The target is CutA1, a divalent ion tolerance protein from Methanohalophilus: MEFIIVYITTSDTVEARNIASELVSQGLVACVNMYPIRSVFMWEGEVNEDDEVVLFAKTTKNNFEPIRKLVRSIHSYELPAIVSWNIEGDSEFLEWISTSVSH

The starting binder is a nanobody, numbered sequentially along its chain: QVQLVESGGGLVQPGGSLRLSCVASGFTFDYRYANWFRQAPGKEREFVAGVLPGTDTLYYADSVKGRFTVSRDDAKNTVYLQMNSLKPEDTGVYYCKRVIAESGRKLWGQGTQVTVSS

A model of the two together, with the target as the first chain:
């Protein structure tokens, strides 16, 4: 079983909390951390800077696609950042993730 | 140019009503994200009411629930905040925030002052 963190950028705390709550309530993730961030990006030929809130969601690799579909359906951006990476960790914590998302 | 302009603020007595408007220009309005925030003097900006993307669900801060209503008029590219039963603690500058879906760029209006005082 592969464990992952899913990284999702959102427009603010309101959107972040809504997405995080939906992911947890549907059993797709075990938990979500929310962090305020400052983002720099290109739009219409200009460098833009804005405040965002990023989500770090802890889950298993098999849940990535369901998470991506759900997030795309409720996200304010047409193309939000939704990326993941594999994690290693304390075996009891990873077991907790597995049991939290197995429903 | 992409702009948001709030209007409809003013001075009102406790128990009164105001209707705020947020008009977007310079892009096709995407109301998937249309949220109202407010800021009282010396305080941080706080969420008031808005629309959840994708589900078209309206949601409200506990302090305004039952008193405020969000609505929209797509033909006028406008989002409204109807504020009823106003209280002195509702005093502040009200801002509209929207997101350009294609880029994720956030837009804020310049704000409209609401003052609730006897």
């Amino acid at each position: 079983m592969e464990f992952i963190i899913v990284y999702i950028t959102t427009s603010d705390t309101v959107e972040a909390r809504n997405i995080a709550s939906e992911l947890v309530s549907q059993g797709l993730v075990a938990c979500v951390n929310m962090y305020p961030i400052r983002s720099v990006f290109m739009w219409e030929g200009e460098v833009n800077e804005d405040d965002e809130v990023v989500l770090f969601a802890k889950t298993t690799k098999n849940n990535f696609e369901p998470i991506r579909k759900l997030v795309r359906s409720i996200h304010s951006y047409e193309l939000p950042a939704i990326v993941s990476w594999n994690i290693e960790g304390d075996s009891e914590f990873l077991e907790w993730i597995s049991t939290s998302v197995s429903h | 140019q992409v702009q948001l302009v709030e209007s409809g603020g003013g001075l009102v007595q406790p128990g009164g009503s105001l209707r705020l408007s947020c008009v977007a220009s310079g892009f096709t309005f995407d109301y998937r994200y249309a949220n109202w925030f407010r800021q009282a003097p010396g305080k941080e900006r706080e969420f008031v009411a808005g629309v959840l993307p994708g589900t078209d669900t309206l949601y409200y801060a506990d302090s305004v629930k039952g008193r405020f209503t969000v609505s929209r008029d797509d033909a006028k590219n406008t989002v409204y905040l109807q504020m009823n039963s106003l209280k002195p603690e509702d005093t502040g500058v009200y801002y509209c925030k929207r997101v350009i879906a294609e880029s994720g760029r956030k837009l804020w209006g310049q704000g409209t002052q609401v003052t609730v005082s006897s």

The site on the target spans helical residues such as Val14, Asn18 and Ile74, strands bearing Phe41, Trp43 and the acidic Asp50 to Glu52 stretch, and loops containing Ser11, Asp12 and Ser76 to Glu78. All structures and binding effects described here are computed predictions, not experimental observations. Each trial modifies the reference, meaning the best design so far, and is compared with it. Replacements are always in the binder, and the residues they touch belong to the target.

Trial 1 changes Arg32 to Leu in CDR1 and Thr55 to Ile in CDR2. The arginine grazes His75, Ser76 and Tyr77, and the threonine grazes Ile74. Predicted affinity falls, and the variant cannot be placed reliably on the target. Greasy side chains may suit this partly polar edge poorly, although either replacement could be responsible.

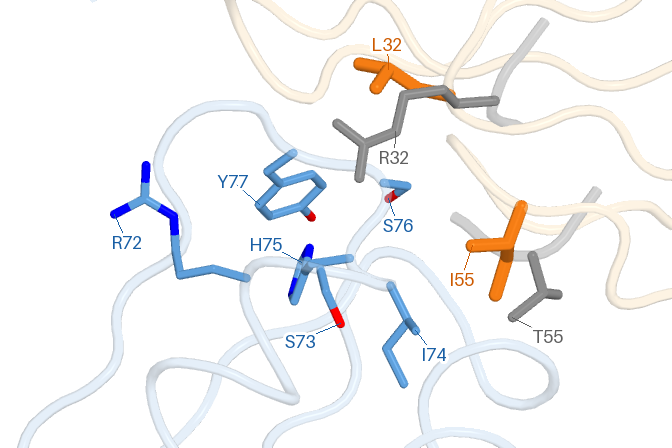
Arg32 to Leu and Thr55 to Ile near target residues Arg72 to Tyr77, with old side chains gray, new ones orange and the target blue. These views use one predicted model apiece and draw its polar contacts as dashes; a bond that most other predictions lack is treated as absent in the text.

Trial 2 combines Gly54 to Lys in CDR2 with Arg105 to Val in CDR3. Gly54 lies at the fringe of Ser73 and Ile74, while Arg105 brushes Trp43 and Asn48. The result is a fall in predicted affinity, with no dependable binding geometry. Glycine permits backbone conformations that other residues resist, so its loss may distort CDR2.

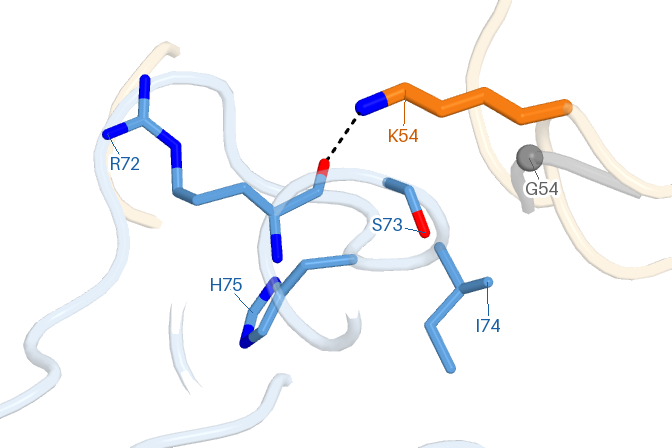
Gly54 to Lys beside target residues Arg72 to His75.

Trial 3 changes Tyr33 to Gln in CDR1, along with Leu52 to Ile and Gly54 to Leu in CDR2. Tyr33 hydrogen bonds to Asp12 and rests against it and Ser76, Leu52 meets Asn18, and Gly54 skirts Ser73 and Ile74. Predicted affinity falls and the complex is uncertain. Losing either the aromatic ring or the glycine could account for this.

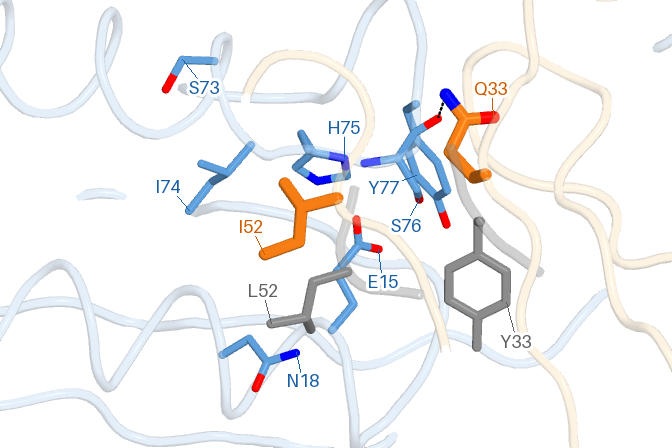
Tyr33 to Gln and Leu52 to Ile near target Glu15, Asn18 and Ser76.

Trial 4 changes only Lys106 to Arg in CDR3. The lysine lies against Ser11 and Asp50, forms salt bridges with Asp50 and Glu52, and hydrogen bonds to Tyr77. Predicted affinity falls, leaving no trustworthy pose. Since the charge is conserved, shape probably matters: the broad guanidinium group may not fit where a compact amine does.

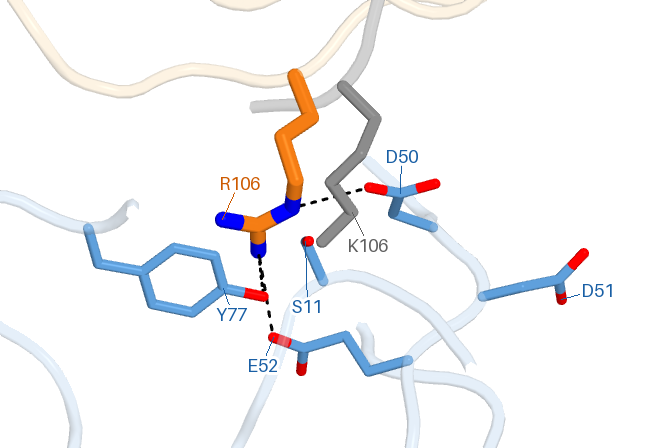
Lys106 to Arg among target Ser11, Asp50, Glu52 and Tyr77.

Trial 5 alters CDR3 with Ala101 to Leu, Ser103 to Trp and Gly104 to Ser. Ala101 shares a backbone hydrogen bond with Glu78, Ser103 rests on Trp43, and Gly104 just reaches Tyr77. Predicted affinity falls, and the binder finds no clear placement. All three side chains grow, which may crowd the loop.

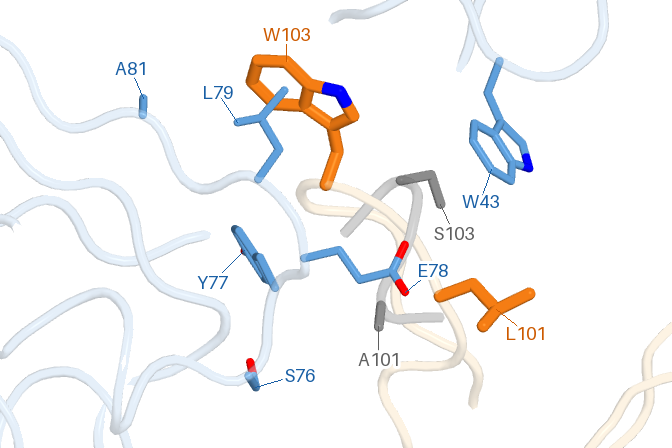
Ala101 to Leu and Ser103 to Trp near target Trp43, Tyr77 and Glu78.

Trial 6 brings together Phe29 to Tyr in CDR1, Tyr59 to Phe in CDR2 and Arg105 to Val. Phe29 has no stable contact, Tyr59 touches Val14, and Arg105 brushes Trp43 and Asn48. Predicted affinity rises, and all three replacements enter the reference. Val105 now sits against Phe41 and Trp43, while Tyr29 and Phe59 make no consistent contact in this model. Lys106 exchanges its bond to Tyr77 for bonds to the backbone of Ser11 and Asp51. Hydrophobic packing on the two rings is a plausible source of the gain, though it is not isolated. Valine was also present in trial 2, which casts suspicion on Gly54 to Lys there.

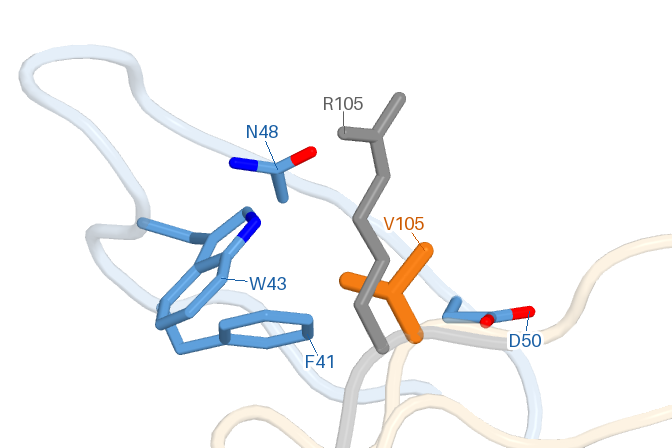
Arg105 to Val beside target Phe41, Trp43, Asn48 and Asp50.

Trial 7 changes Lys97 to Tyr, Ile100 to Val and Ser103 to Gly, all in CDR3. Lys97 forms a salt bridge with Asp12, Ile100 grazes Trp43, and Ser103 rests on it. Predicted affinity holds roughly steady, and the reference is retained. Tyr97 touches and hydrogen bonds to Asp12, and Val100 settles against Trp43. Gly103 makes only glancing contact, however, and Lys106 loses its salt bridge and backbone bond to Asp50. The gains and losses may cancel.

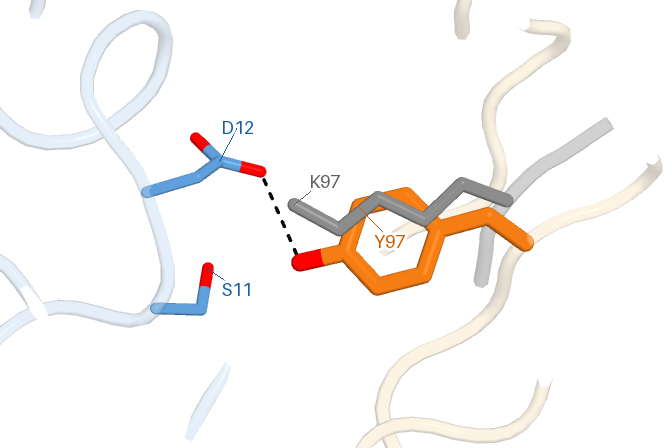
Lys97 to Tyr beside target Ser11 and Asp12.

Trial 8 pairs Val99 to Ile with Ser103 to Met in CDR3. The valine nestles among Ser11, Ser76 and Tyr77, and the serine meets Trp43. Predicted affinity falls sharply, and no reliable complex emerges. One or both positions may lack room for extra bulk.

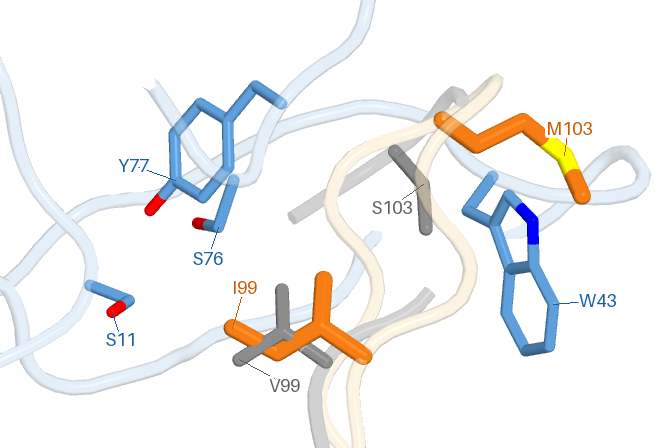
Val99 to Ile and Ser103 to Met near target Ser11, Trp43, Ser76 and Tyr77.

Trial 9 changes Ala101 to Asn alone, at the residue whose backbone bonds to that of Glu78. A large fall in predicted affinity follows, with the pose unresolved. Asparagine could make the same bond in principle, so its larger side chain may obstruct the close approach of the two chains, as leucine may have done in trial 5.

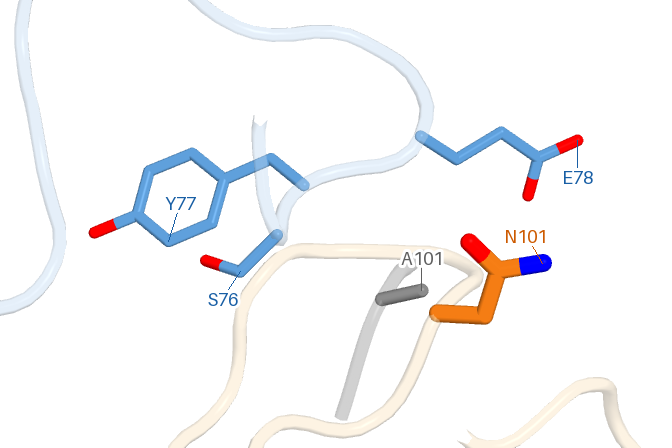
Ala101 to Asn beside target Ser76, Tyr77 and Glu78.

Trial 10 changes Tyr33 to Lys, Gly104 to Thr and Val105 to Thr. In the reference, Tyr33 lies against Asp12, Glu15 and Ser76, bonding to Asp12 and the Glu15 backbone. Gly104 skims Asp50 and Tyr77, and Val105 covers Phe41 and Trp43. Predicted affinity falls steeply, without a convincing placement. Lysine complements the nearby acids but may not substitute for the ring, and either threonine could add to the loss.

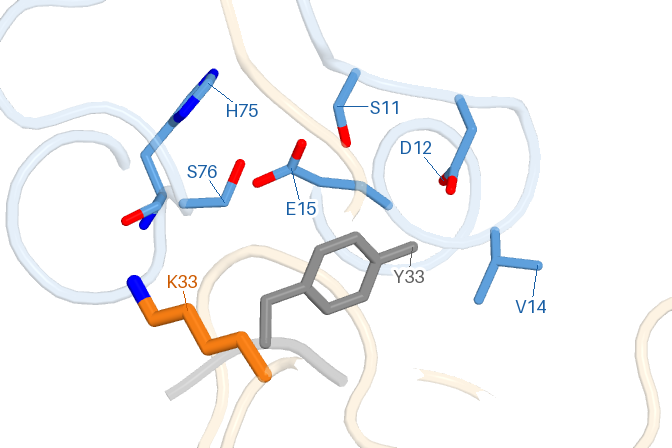
Tyr33 to Lys near target Asp12, Glu15 and Ser76, with the designs superimposed.

Trial 11 combines Leu52 to Asp with Ser103 to Phe, at residues touching Asn18 and Trp43 respectively. Predicted affinity falls, and the binding mode is uncertain. Aspartate brings negative charge toward an already acidic surface, while phenylalanine may crowd position 103.

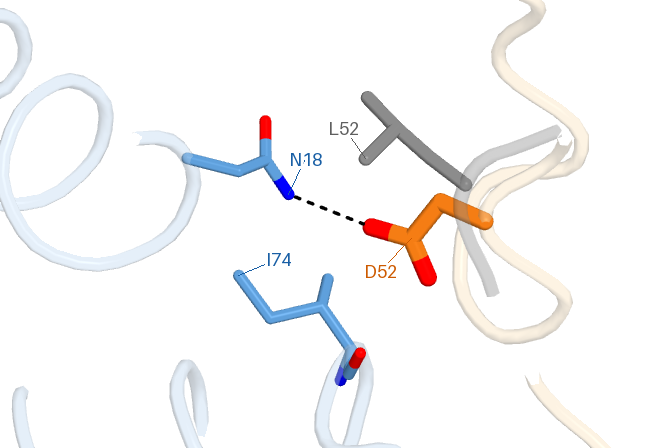
Leu52 to Asp near target Asn18 and Ile74.

Trial 12 introduces Tyr33 to Arg, Val99 to Thr and Ala101 to Asn. These positions hold the contacts around Asp12, the packing near Tyr77 and the backbone bond to Glu78, respectively. Predicted affinity falls heavily, and no pose can be trusted. Asn101 alone had a similar effect, so little can be inferred about its companions.

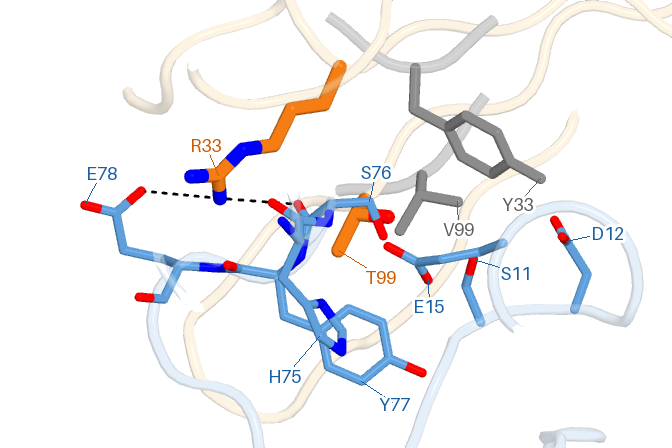
Tyr33 to Arg and Val99 to Thr near target Asp12, Glu15, Ser76 and Tyr77.

Trial 13 changes Ala34 to Ser at a CDR1 position with no stable target contact. Predicted affinity rises, and Ser34 joins the reference. The serine also stays off the target, but neighbouring Tyr33 gains contact with Ser11 while Val99 leaves Ser76. The effect is presumably indirect, perhaps through the positioning of CDR1.

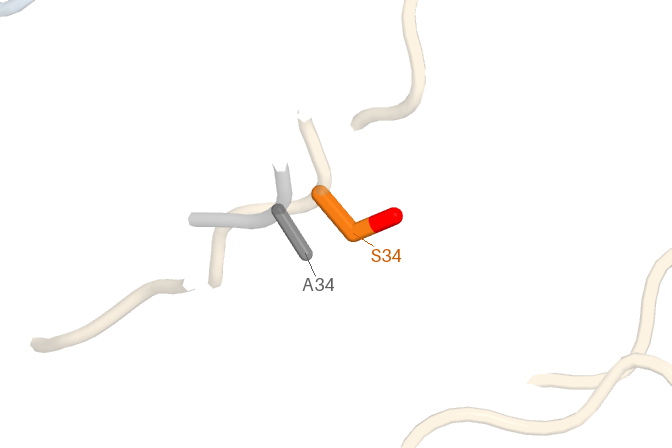
Ala34 to Ser, with no target residue close enough to draw.

Trial 14 pairs Tyr31 to Phe in CDR1 with Pro53 to Lys in CDR2. Tyr31 has no persistent contact, whereas Pro53 lies against Ile74, His75 and Ser76. Predicted affinity rises, and both replacements are carried forward. Neither new residue engages the target consistently, but Leu52 now meets Ile74 and Ser76, and Tyr33 leaves Ser11. Removing proline may let CDR2 resettle, although the two contributions cannot be separated.

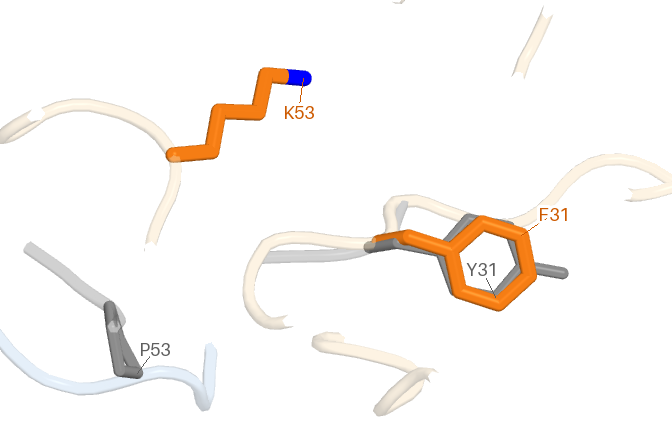
Pro53 to Lys and Tyr31 to Phe in superimposed designs, with no target residue close enough to draw.

Trial 15 changes Phe27 to Leu in CDR1, Ala101 to Gly and Ser103 to Asp. Phe27 makes no regular contact, Ala101 bonds to Glu78, and Ser103 touches Trp43. The fall in predicted affinity is large. Gly101 keeps the backbone bond, Asp103 touches and hydrogen bonds to Trp43, and Arg32 gains a bond to the His75 backbone. Meanwhile Tyr29 loses a contact it has acquired with Glu44, and Lys106 loses its backbone bond to Asp50. These shifts hardly explain so large a loss; loop flexibility or the added negative charge may contribute.

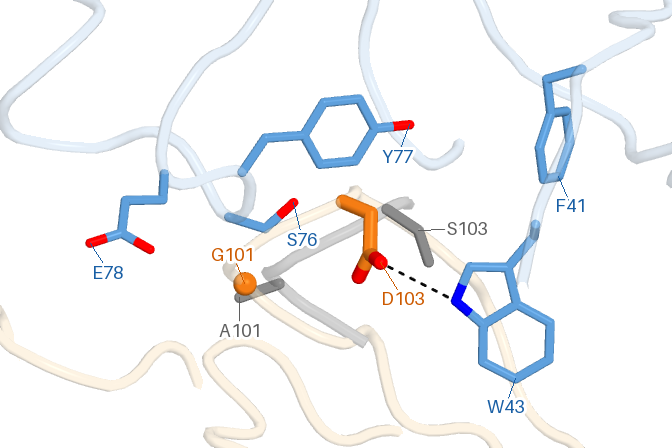
Ala101 to Gly and Ser103 to Asp near target Phe41, Trp43 and Glu78.

Trial 16 changes Tyr29 to Asn, Tyr33 to Asn and, in CDR3, Glu102 to Phe. Tyr29 now touches Trp43 and hydrogen bonds to Glu44, Tyr33 spans Asp12, Glu15 and Ser76, and Glu102 rests on Trp43. Predicted affinity falls sharply, with no credible pose. The asparagines probably lack the reach and surface of the tyrosines.

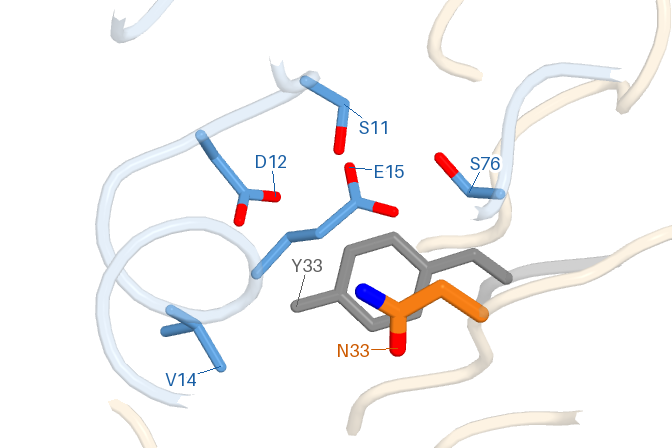
Tyr33 to Asn near target Asp12, Glu15 and Ser76.

Trial 17 combines Tyr33 to Asn, at the Asp12 hydrogen bond, with Ile100 to Gln, at the edge of Trp43. Predicted affinity falls a long way, and the complex is poorly defined. Every variant lacking Tyr33 has fared worse, which suggests that it is an anchor, though it is never replaced alone.

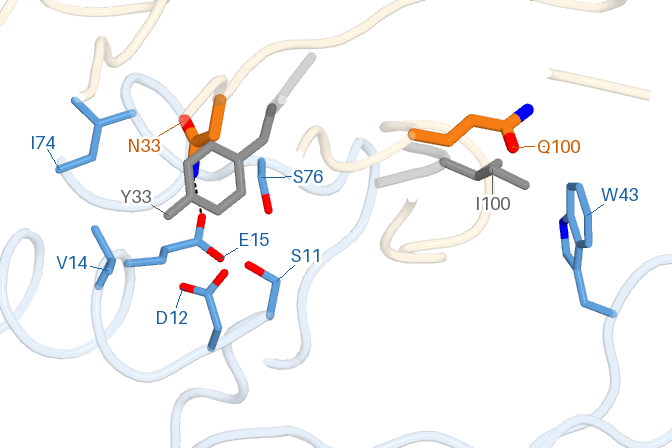
Tyr33 to Asn and Ile100 to Gln near target Asp12, Glu15, Trp43 and Ser76.

Trial 18 makes the single replacement Val105 to Asn, where valine covers Phe41 and Trp43. Predicted affinity falls. Asparagine retains Phe41 and hydrogen bonds to Asn48, but gives up Trp43. The polar bond apparently does not repay the lost hydrophobic packing.

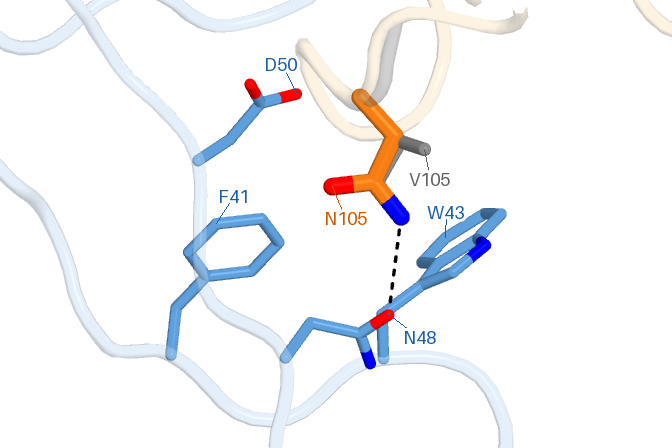
Val105 to Asn beside target Phe41, Trp43 and Asn48.

Trial 19 pairs Leu52 to Arg with Glu102 to Leu. Leu52 rests on Ile74 and Ser76, and Glu102 on Trp43. Predicted affinity falls substantially. Arg52 touches Ile74 and bonds to its backbone, while Leu102 stays on Trp43. Val99 regains Ser76 and Tyr33 bonds to the Glu15 backbone, but Tyr33 loses Asp12 and Tyr29 no longer lies against Glu44. Displacement of these tyrosines may outweigh the new contacts.

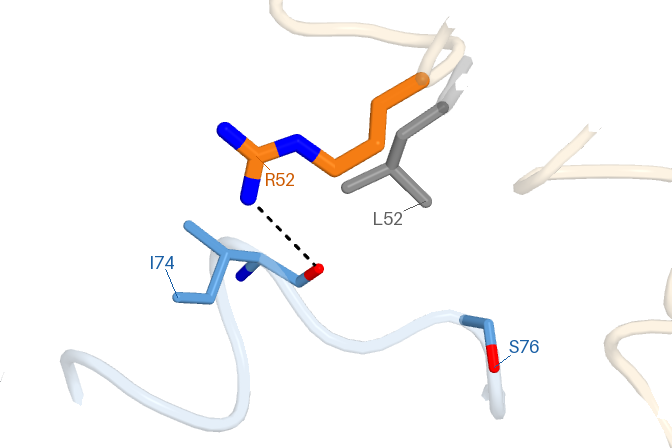
Leu52 to Arg beside target Ile74 and Ser76.

The best design overall is the reference established in trial 14: QVQLVESGGGLVQPGGSLRLSCVASGFTYDFRYSNWFRQAPGKEREFVAGVLKGTDTLFYADSVKGRFTVSRDDAKNTVYLQMNSLKPEDTGVYYCKRVIAESGVKLWGQGTQVTVSS

It carries Phe29 to Tyr, Tyr31 to Phe, Ala34 to Ser, Pro53 to Lys, Tyr59 to Phe and Arg105 to Val. Its predicted affinity is far above that of the starting nanobody, and its interface is modelled with moderate confidence.

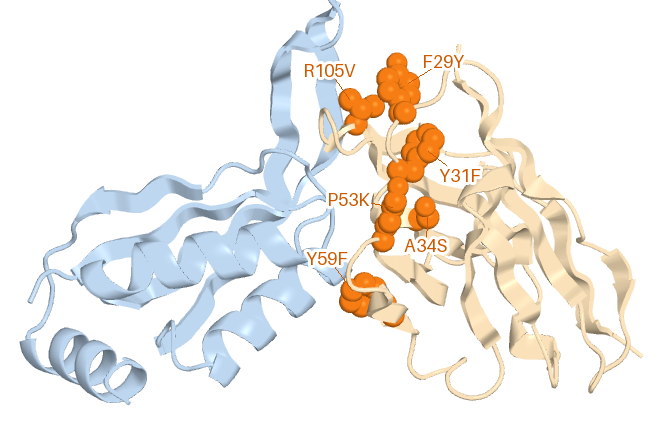
The final complex, with the target pale blue, the binder pale orange and the replaced side chains as orange spheres.

Against this target, the predictions favor a binder that meets acidic groups with well-fitted partners: Lys106 at Asp50, Tyr33 and Lys97 at Asp12, and Tyr29 at Glu44. Position 97 may also accept tyrosine. They favor compact hydrophobic side chains elsewhere, most clearly Val105 on Phe41 and Trp43, and more tentatively Val99 at Ser11 and Tyr77 and Leu52 at Ile74. The binder's Phe47 and Phe59 cover Val14, and Ala101 suits the backbone pairing with Glu78. Away from direct contact, Ser34 is favored, as are Phe31 and Lys53 together.

The predictions argue against arginine at 106 and asparagine at 101 or 105, each tested alone. With less certainty, since the evidence comes from combined replacements, they also discourage removing Tyr33 or Gly54, placing a charge at 52, and enlarging the small residues at 103 and 104.